The site on this target, 2-amino-4-hydroxy-6-hydroxymethyldihydropteridine pyrophosphokinase from Bacteroidales, poses a problem of mixed chemistry. Acidic and basic side chains lie among aromatic and aliphatic ones, so a binder has to cover nonpolar surface while leaving each charged group either a partner or access to water.

Target sequence: MKPIDNESHKVYLGLGSNLGNRKAILNEAISLIQKRVGEVVRQSSFLETEPWGFTSHNKFLNACICVNTQYSPHQILKTTQAIEKDMGRCHKTVNHQYHDRIIDIDILMIDDLNIDDSDLKVPHPLMKERDFVMIPLKEIM

The starting design is a 68-residue minibinder with three helices: SGEELLAELRREFEARADRLRGVARRAFAEEFAAFEAEFRRRGSSPEGEAWARERFEELRAQMEDILR

The predicted pose of the binder on its target:
């Protein structure tokens, strides 16, 4: 169901990939977000970070984007999750390690909203202590 | 032994981490890696193992709060 909303939302999304051609994957995700969620009005540089512990040996590539959208917060969640799922299906032959991800899309902030639902927490509760989020986010805030 | 305890706690961590995604999954993986390093530095004395179990319980509770 499309929301009826006479306001647009400014949404900050975090993107991450540690499998395959990470630059191409991030650019594909951004293109799908532009098509299916809303206009990408700002985009950070891509930040490469080291893998953490036993969960992965592949370096991450991370970025943040700012999107203008007419979708409600939960429609944003559903659509970004669908993009993750679709991209995971299209790139399944490159998944070689248990904790590797083709693409993660996290909702970081939506306007000045505070949401604490079982399936959606905004601002993202873990973002402020993580450089792989905050460095690219500060580039576009 | 210390490594047997770590293997046990890693299994408990991974079971919960599999239900996480994105920033949360990576954040807790970072915390667990730091926990492992600290336990190895402390050693596997009874005191070290008690510290490890208590610290991991804190981490588990934080993960459960996100998963709730």
């Amino acid at each position: 169901m499309k929301p009826i909303d006479n306001e647009s939302h400014k949404v900050y999304l975090g993107l991450g990939s540690n499998l395959g051609n990470r630059k191409a994957i991030l650019n594909e995700a951004i293109s799908l977000i532009q098509k299916r969620v809303g206009e990408v009005v700002r985009q950070s540089s891509f930040l490469e970070t080291e893998p953490w512990g036993f969960t992965s040996h592949n370096k991450f590539l991370n970025a943040c984007i700012c999107v203008n959208t007419q979708y409600s917060p939960h429609q944003i969640l559903k659509t970004t999750q669908a993009i993750e799922k679709d991209m995971g299906r299209c790139h399944k032959t490159v998944n070689h390690q248990y904790h590797d991800r083709i693409i993660d899309i996290d909702i970081l902030m939506i306007d000045d909203l505070n949401i604490d639902d079982s399936d959606l927490k905004v601002p993202h509760p873990l973002m402020k202590e993580r450089d792989f989020v905050m460095i690219p986010l500060k580039e576009i805030m | 032994s210390g490594e047997e305890l770590l293997a046990e706690l890693r299994r408990e961590f991974e079971a919960r981490a599999d239900r996480l995604r994105g920033v949360a999954r990576r954040a807790f993986a970072e915390e667990f890696a730091a926990f492992e390093a600290e336990f190895r530095r402390r050693g596997s004395s009874p005191e070290g193992e008690a510290w490890a179990r208590e610290r991991f319980e804190e981490l588990r509770a934080q993960m459960e709060d996100i998963l709730r």

Every structure and outcome here is computed rather than measured, and changes in binding reflect how a structure prediction model judges each interface. Each design puts one mutation into the baseline, the best binder so far. Mutated positions always belong to the binder.

## Design 1: position 26

The predicted outcome of R to E at position 26 is a large loss of binding to the target. In the baseline, this helix 2 arginine hydrogen bonds to target T49, N62 and the backbone of E50, and lies against F60 and F132. The variant cannot be placed reliably. Glutamate is shorter, oppositely charged and unable to donate those hydrogen bonds, any of which may contribute.

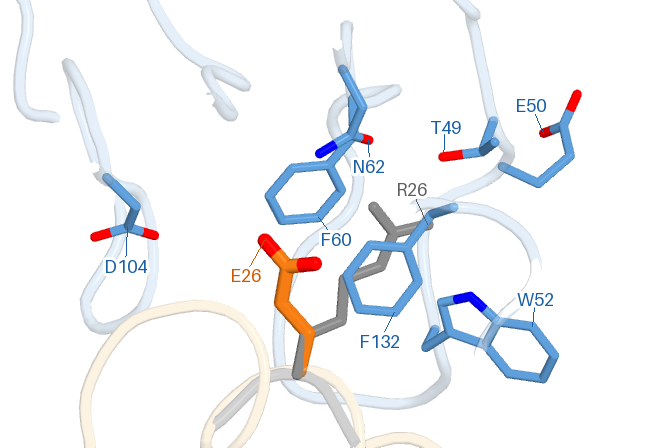
R to E at position 26, overlaid on the baseline pose, with the old side chain in gray, the new in orange, and target residues including T49, E50, N62 and F132 in blue. These views use one predicted model apiece and draw its polar contacts as dashes; the text follows the consensus of the predictions, so the two can differ.

## Design 2: position 28

With F to Y at position 28, the computed result for binding is a loss relative to the baseline. Binder F28, on helix 2, only grazes target L126, and the tyrosine variant has no dependable pose. So light a contact does not explain the cost of an added hydroxyl.

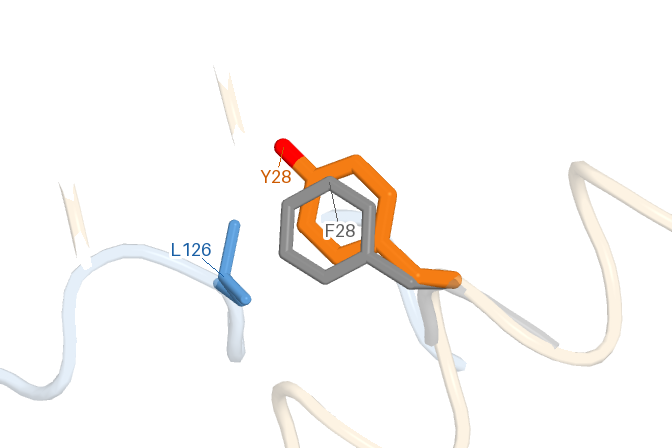
F to Y at position 28, overlaid on the baseline pose, beside target L126.

## Design 3: position 25

In terms of predicted binding, R to I at position 25 leaves the binder on par with the baseline. This helix 2 arginine rests on target H99, close to the like charge of R101. Isoleucine meets target W52 instead, while binder L20 gains a backbone hydrogen bond to target R101 and binder I66 reaches target L126. The exchanges apparently even out, and R25 stays.

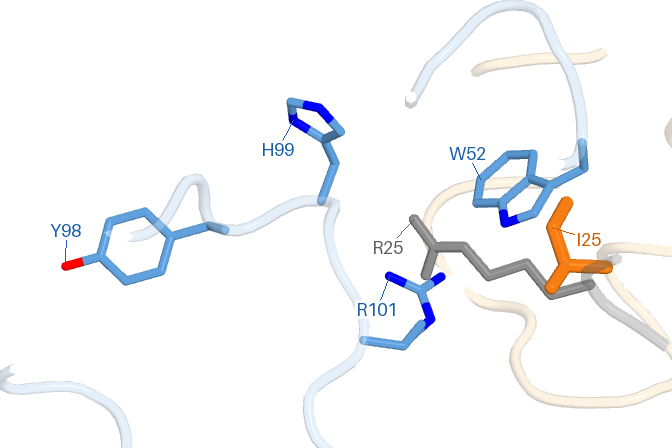
R to I at position 25, with target W52, Y98, H99 and R101.

## Design 4: position 30

Change E to W at position 30 and the binder ends up weaker in the prediction. Binder E30, on helix 2, lies against target W52 and forms a salt bridge with R130. Tryptophan yields no trustworthy pose, plausibly because it removes the charge pairing and needs much more room.

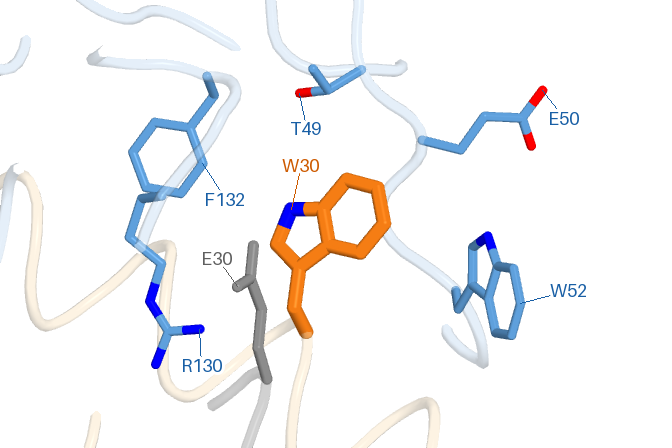
E to W at position 30, with target W52, R130 and F132.

## Design 5: position 18

Predicted affinity after D to F at position 18: unchanged. Both side chains reach from helix 1 to target Y98. An aromatic partner for that tyrosine seems to offer nothing over aspartate, and the baseline keeps D18.

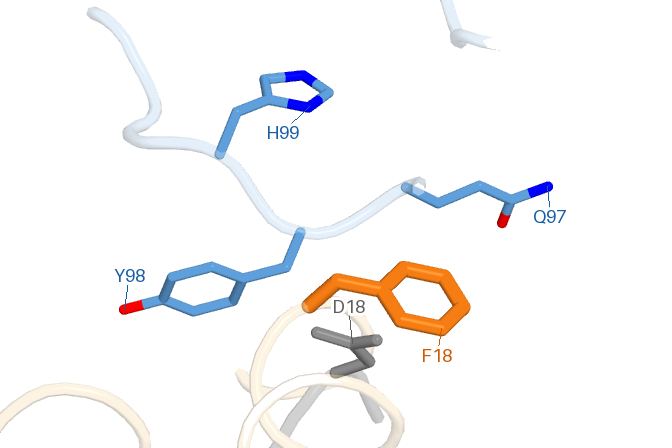
D to F at position 18, with target Q97, Y98 and H99.

## Design 6: position 26

Binding-wise, the variant with R to S at position 26 is modelled as impaired. Its placement on the target is uncertain. Serine can hydrogen bond, but is probably too short to reach target T49 and N62 or cover F60 and F132 as arginine does. A loss here evidently does not require charge reversal.

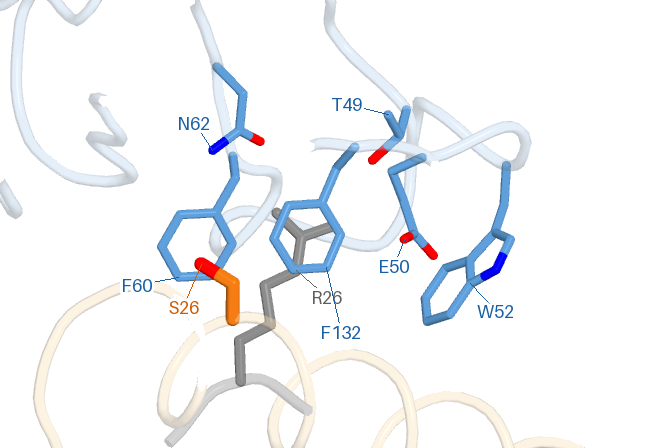
R to S at position 26, with target T49, F60, N62 and F132.

## Design 7: position 21

The outcome of R to I at position 21 is a large predicted loss of binding. Binder R21 sits in the loop before helix 2 and forms a salt bridge with target E84. No reliable complex emerges with isoleucine. The cause could be the missing bridge or a nonpolar side chain in charged surroundings, and this design cannot separate them.

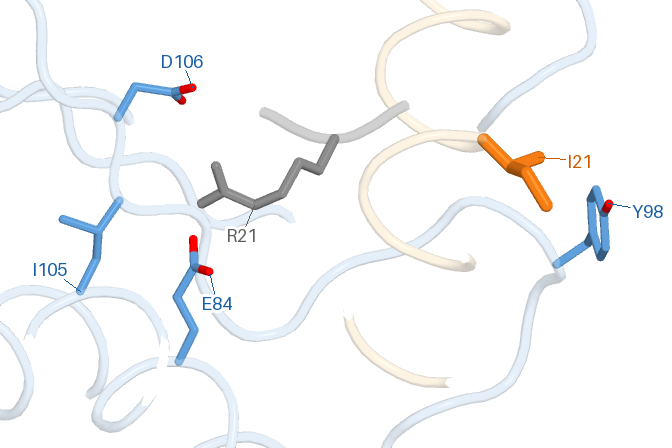
R to I at position 21, overlaid on the baseline pose, with target E84, I105 and D106.

## Design 8: position 28

For F to E at position 28, computed binding shows a loss relative to the baseline. As with tyrosine, the pose is unresolved, and the faint contact of F28 with target L126 offers little explanation. Both replacements add polarity, so the phenyl ring may help hold the binder's own helices together.

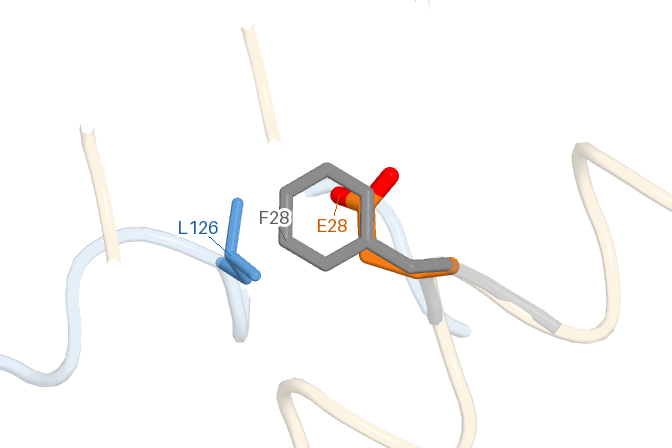
F to E at position 28, beside target L126.

## Design 9: position 26

In terms of binding the target, R to K at position 26 is expected to make the binder inferior to the baseline. Lysine keeps the positive charge, yet gives no well-defined pose. Charge alone seems insufficient: arginine's flat guanidinium group donates hydrogen bonds in several directions, which likely suits target T49, N62 and the E50 backbone. The starting design remains the baseline.

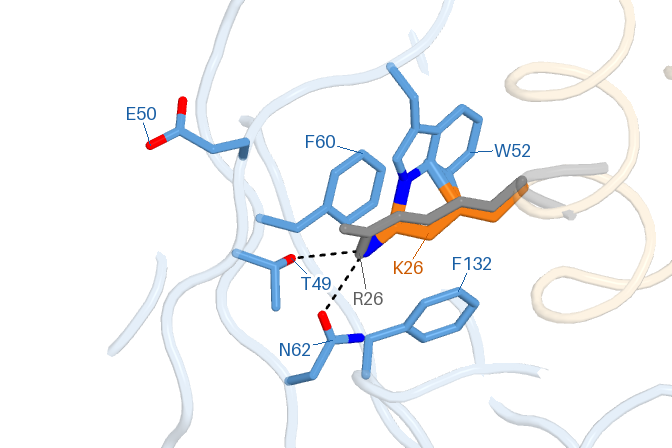
R to K at position 26, with target T49, E50, F60 and N62.

## Design 10: position 23

Change V to L at position 23 and the result is a stronger predicted binder. At the start of helix 2, valine makes a backbone hydrogen bond to target D106 and nestles among D106, H124, L126, F132 and V133. Leucine keeps all of this and also reaches target M127. Its extra carbon probably fills this largely nonpolar pocket more completely. L23 enters the baseline.

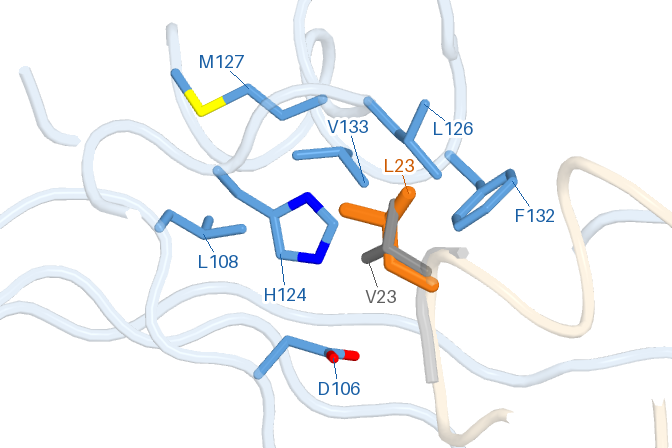
V to L at position 23, with target D106, H124, L126, M127, F132 and V133.

## Design 11: position 26

Computed affinity after R to F at position 26: reduced. Phenylalanine still meets target F60 and F132 and adds G16 and D104, but the hydrogen bonds to T49, N62 and E50 disappear. Elsewhere, binder D18 and L20 gain backbone hydrogen bonds to target R101, as binder G22 does to target D104, while binder R21 loses its bond to the target I105 backbone. The additions apparently cannot replace arginine's polar network, and R26 stays.

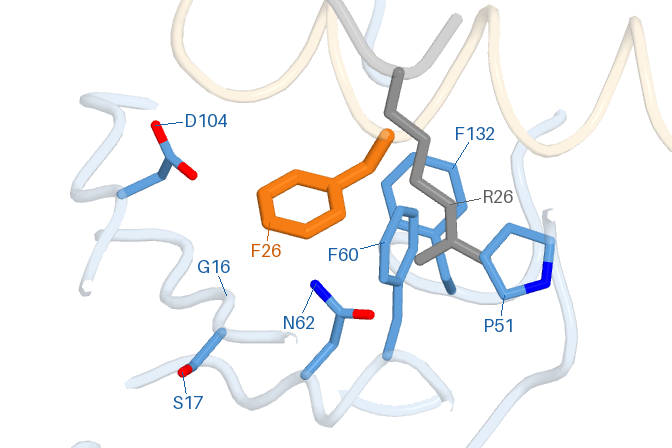
R to F at position 26, with target G16, F60, N62, D104 and F132.

## Design 12: position 21

Binding-wise, the variant with R to K at position 21 is predicted to be unchanged. The salt bridge to target E84 and the hydrogen bond to the I105 backbone give way to glancing contact with Q81, E84 and D106. Meanwhile binder E14 and R25 settle against target Y98, with R25 also bonding to its backbone. Either these compensate or the bridge contributes little. The mutation is not carried forward.

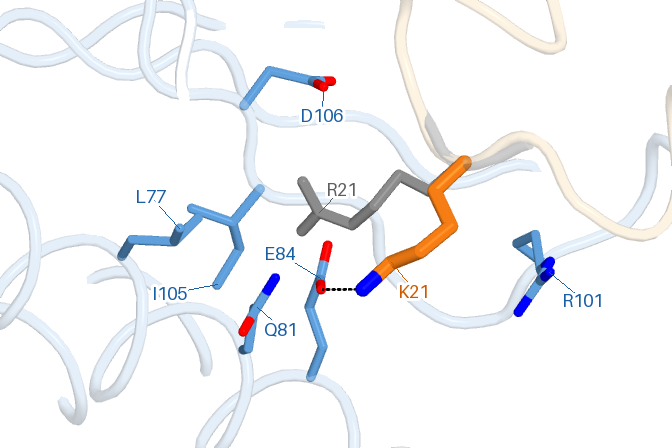
R to K at position 21, with target Q81, E84, I105 and D106.

## Design 13: position 29

The modelled outcome of A to M at position 29 is a gain in binding. Alanine at this point on helix 2 makes no consistent contact with the target, whereas methionine extends to target W52. A long, flexible, sulfur-containing side chain suits an aromatic surface, and this added nonpolar contact is the likely benefit. The baseline now carries L23 and M29.

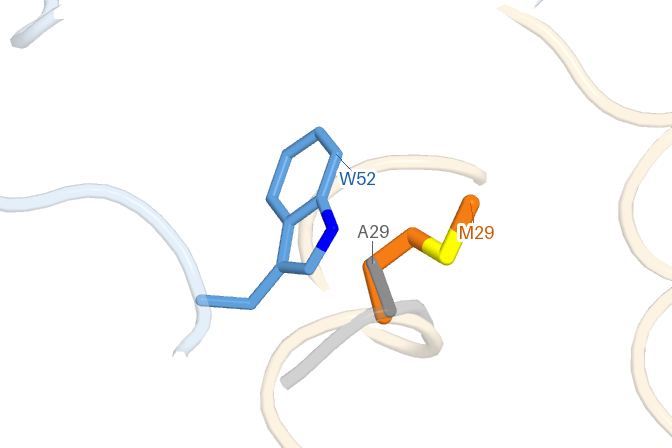
A to M at position 29, beside target W52.

## Design 14: position 32

With F to D at position 32, the predicted result for binding is a loss relative to the baseline. Neither residue at this helix 2 position holds a lasting contact with the target. However, binder R21 loses its hydrogen bond to the target I105 backbone and a salt bridge to D106, and binder R26 releases the target E50 backbone. The effect looks indirect, perhaps because a charge disturbs the binder's core. F32 stays.

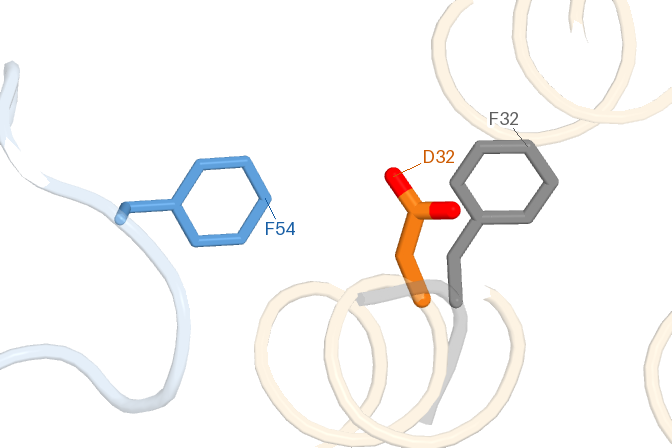
F to D at position 32, with target F54.

## Design 15: position 22

In terms of predicted binding, G to H at position 22 makes the binder far inferior to the baseline. This loop glycine just brushes target D104 and D106, while histidine lies against D104. That contact alone does not explain so large a drop. Glycine may allow a close approach, or a backbone turn, that a bulky residue hinders.

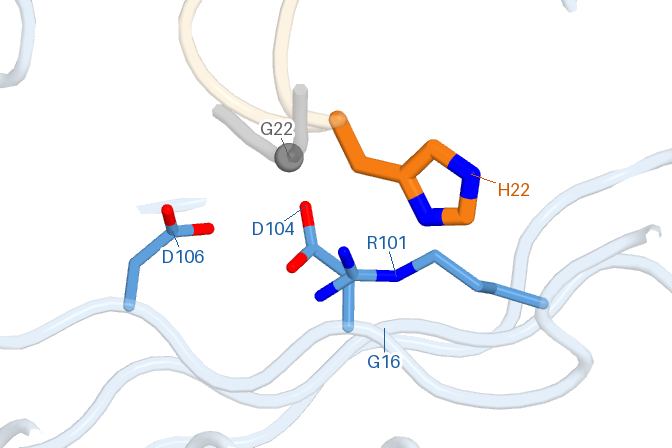
G to H at position 22, with target G16, R101, D104 and D106.

## Design 16: position 21

Change R to T at position 21 and the design is expected to bind much like the baseline. Arginine pairs with target E84 and D106 and bonds to the I105 backbone, but sits near the positive R101. Threonine instead touches R101 and hydrogen bonds to it. Together with lysine, this suggests that polarity matters more here than a particular salt bridge, although isoleucine's loss comes from an earlier baseline. R21 stays.

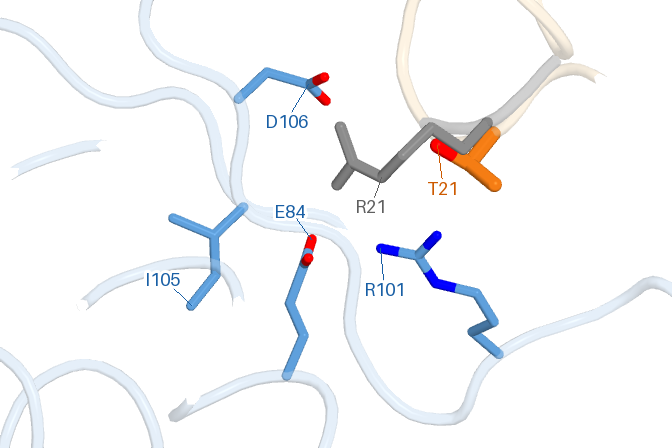
R to T at position 21, with target E84, R101, I105 and D106.

## Design 17: position 27

Predicted affinity after A to Y at position 27: improved. In the baseline, this helix 2 alanine touches only target R130. Tyrosine spreads across L126, E129 and R130 and makes a backbone hydrogen bond to R130. Its ring plausibly covers the nonpolar parts of these side chains, while its hydroxyl tolerates the nearby charges.

The wider interface also shifts. Binder M29 gains target F54, and binder E30 gains target P51 and a hydrogen bond to the W52 backbone. Binder R21 gives up its bonds to target I105 and D106, and binder R26 its bond to target E50. Design 14 loses the same bonds with the opposite outcome, so they seem not to be decisive. Y27 joins the baseline.

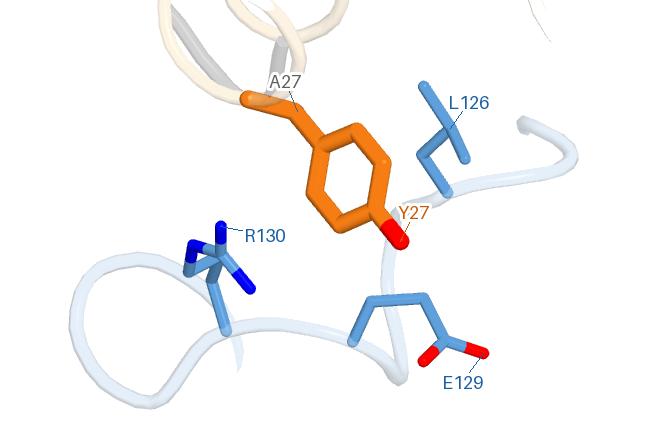
A to Y at position 27, with target L126, E129 and R130.

## Design 18: position 34

Binding-wise, the variant with A to L at position 34 is computed to be unchanged. Alanine, further along helix 2, touches target W52, but leucine finds no regular partner. That contact appears to count for little, and the baseline keeps A34.

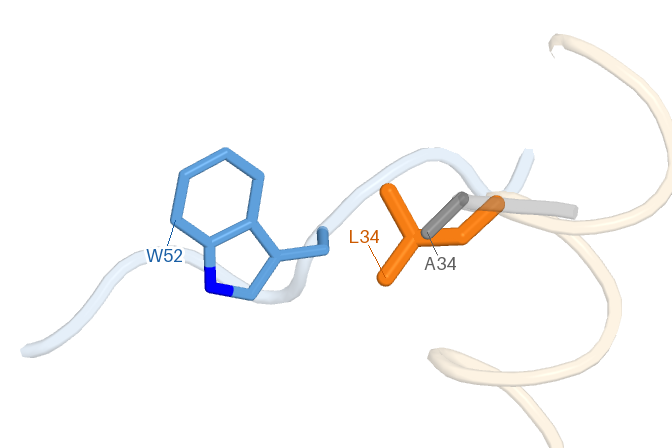
A to L at position 34, beside target W52.

## Design 19: position 33

The predicted outcome of A to L at position 33 is no real change in binding. From helix 2, both residues lie against target W52, G53 and F54. With leucine, binder E30 loses contact with target P51 and F54 and its hydrogen bond to the W52 backbone. Any benefit from the bulk may be offset by these losses, and A33 stays.

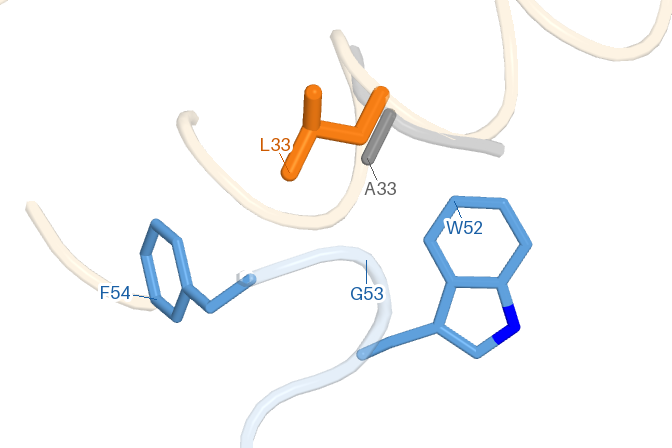
A to L at position 33, with target W52, G53 and F54.

## The resulting binder

The best overall is design 17, which combines V to L at position 23, A to Y at position 27 and A to M at position 29. It is predicted to bind far better than the starting design, and its interface is modelled with confidence.

Final sequence: SGEELLAELRREFEARADRLRGLARRYFMEEFAAFEAEFRRRGSSPEGEAWARERFEELRAQMEDILR

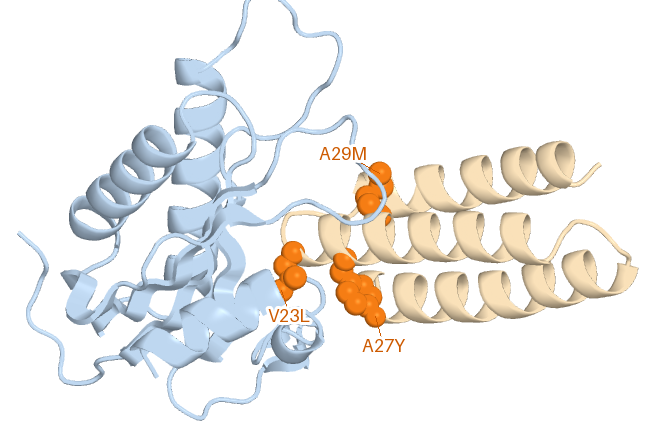
The whole final complex, with the target in pale blue, the binder in pale orange, and the mutated side chains L23, Y27 and M29 as orange spheres.

## What the target wants

The predictions favor an interface carried by helix 2, with a polar anchor flanked by nonpolar contacts. The anchor is arginine at position 26, which hydrogen bonds to target T49 and N62 while lying against F60 and F132. Glutamate, serine, lysine and phenylalanine all lower predicted binding there. At position 30, glutamate paired with target R130 is preferred to tryptophan. Binder E31 also pairs with that arginine, though no mutation tests its role.

The predicted gains come from enlarging small side chains so that they reach more of the target. Leucine at position 23 suits the pocket lined by target H124, L126, M127, F132 and V133. Tyrosine at position 27 covers target L126, E129 and R130. Methionine at position 29 reaches the target's aromatic loop, meeting W52 at first and F54 in the final complex. Bulk alone is not enough, since phenylalanine at position 18 and leucine at position 33 or 34 bring no computed benefit.

In the loop before helix 2, the predictions favor a polar residue at position 21, where arginine, lysine and threonine perform alike, and glycine over histidine at position 22. They argue most strongly against isoleucine at position 21, histidine at position 22 and glutamate at position 26. They also advise against polar replacements for binder F28 and F32, which appear to matter despite having little or no contact with the target.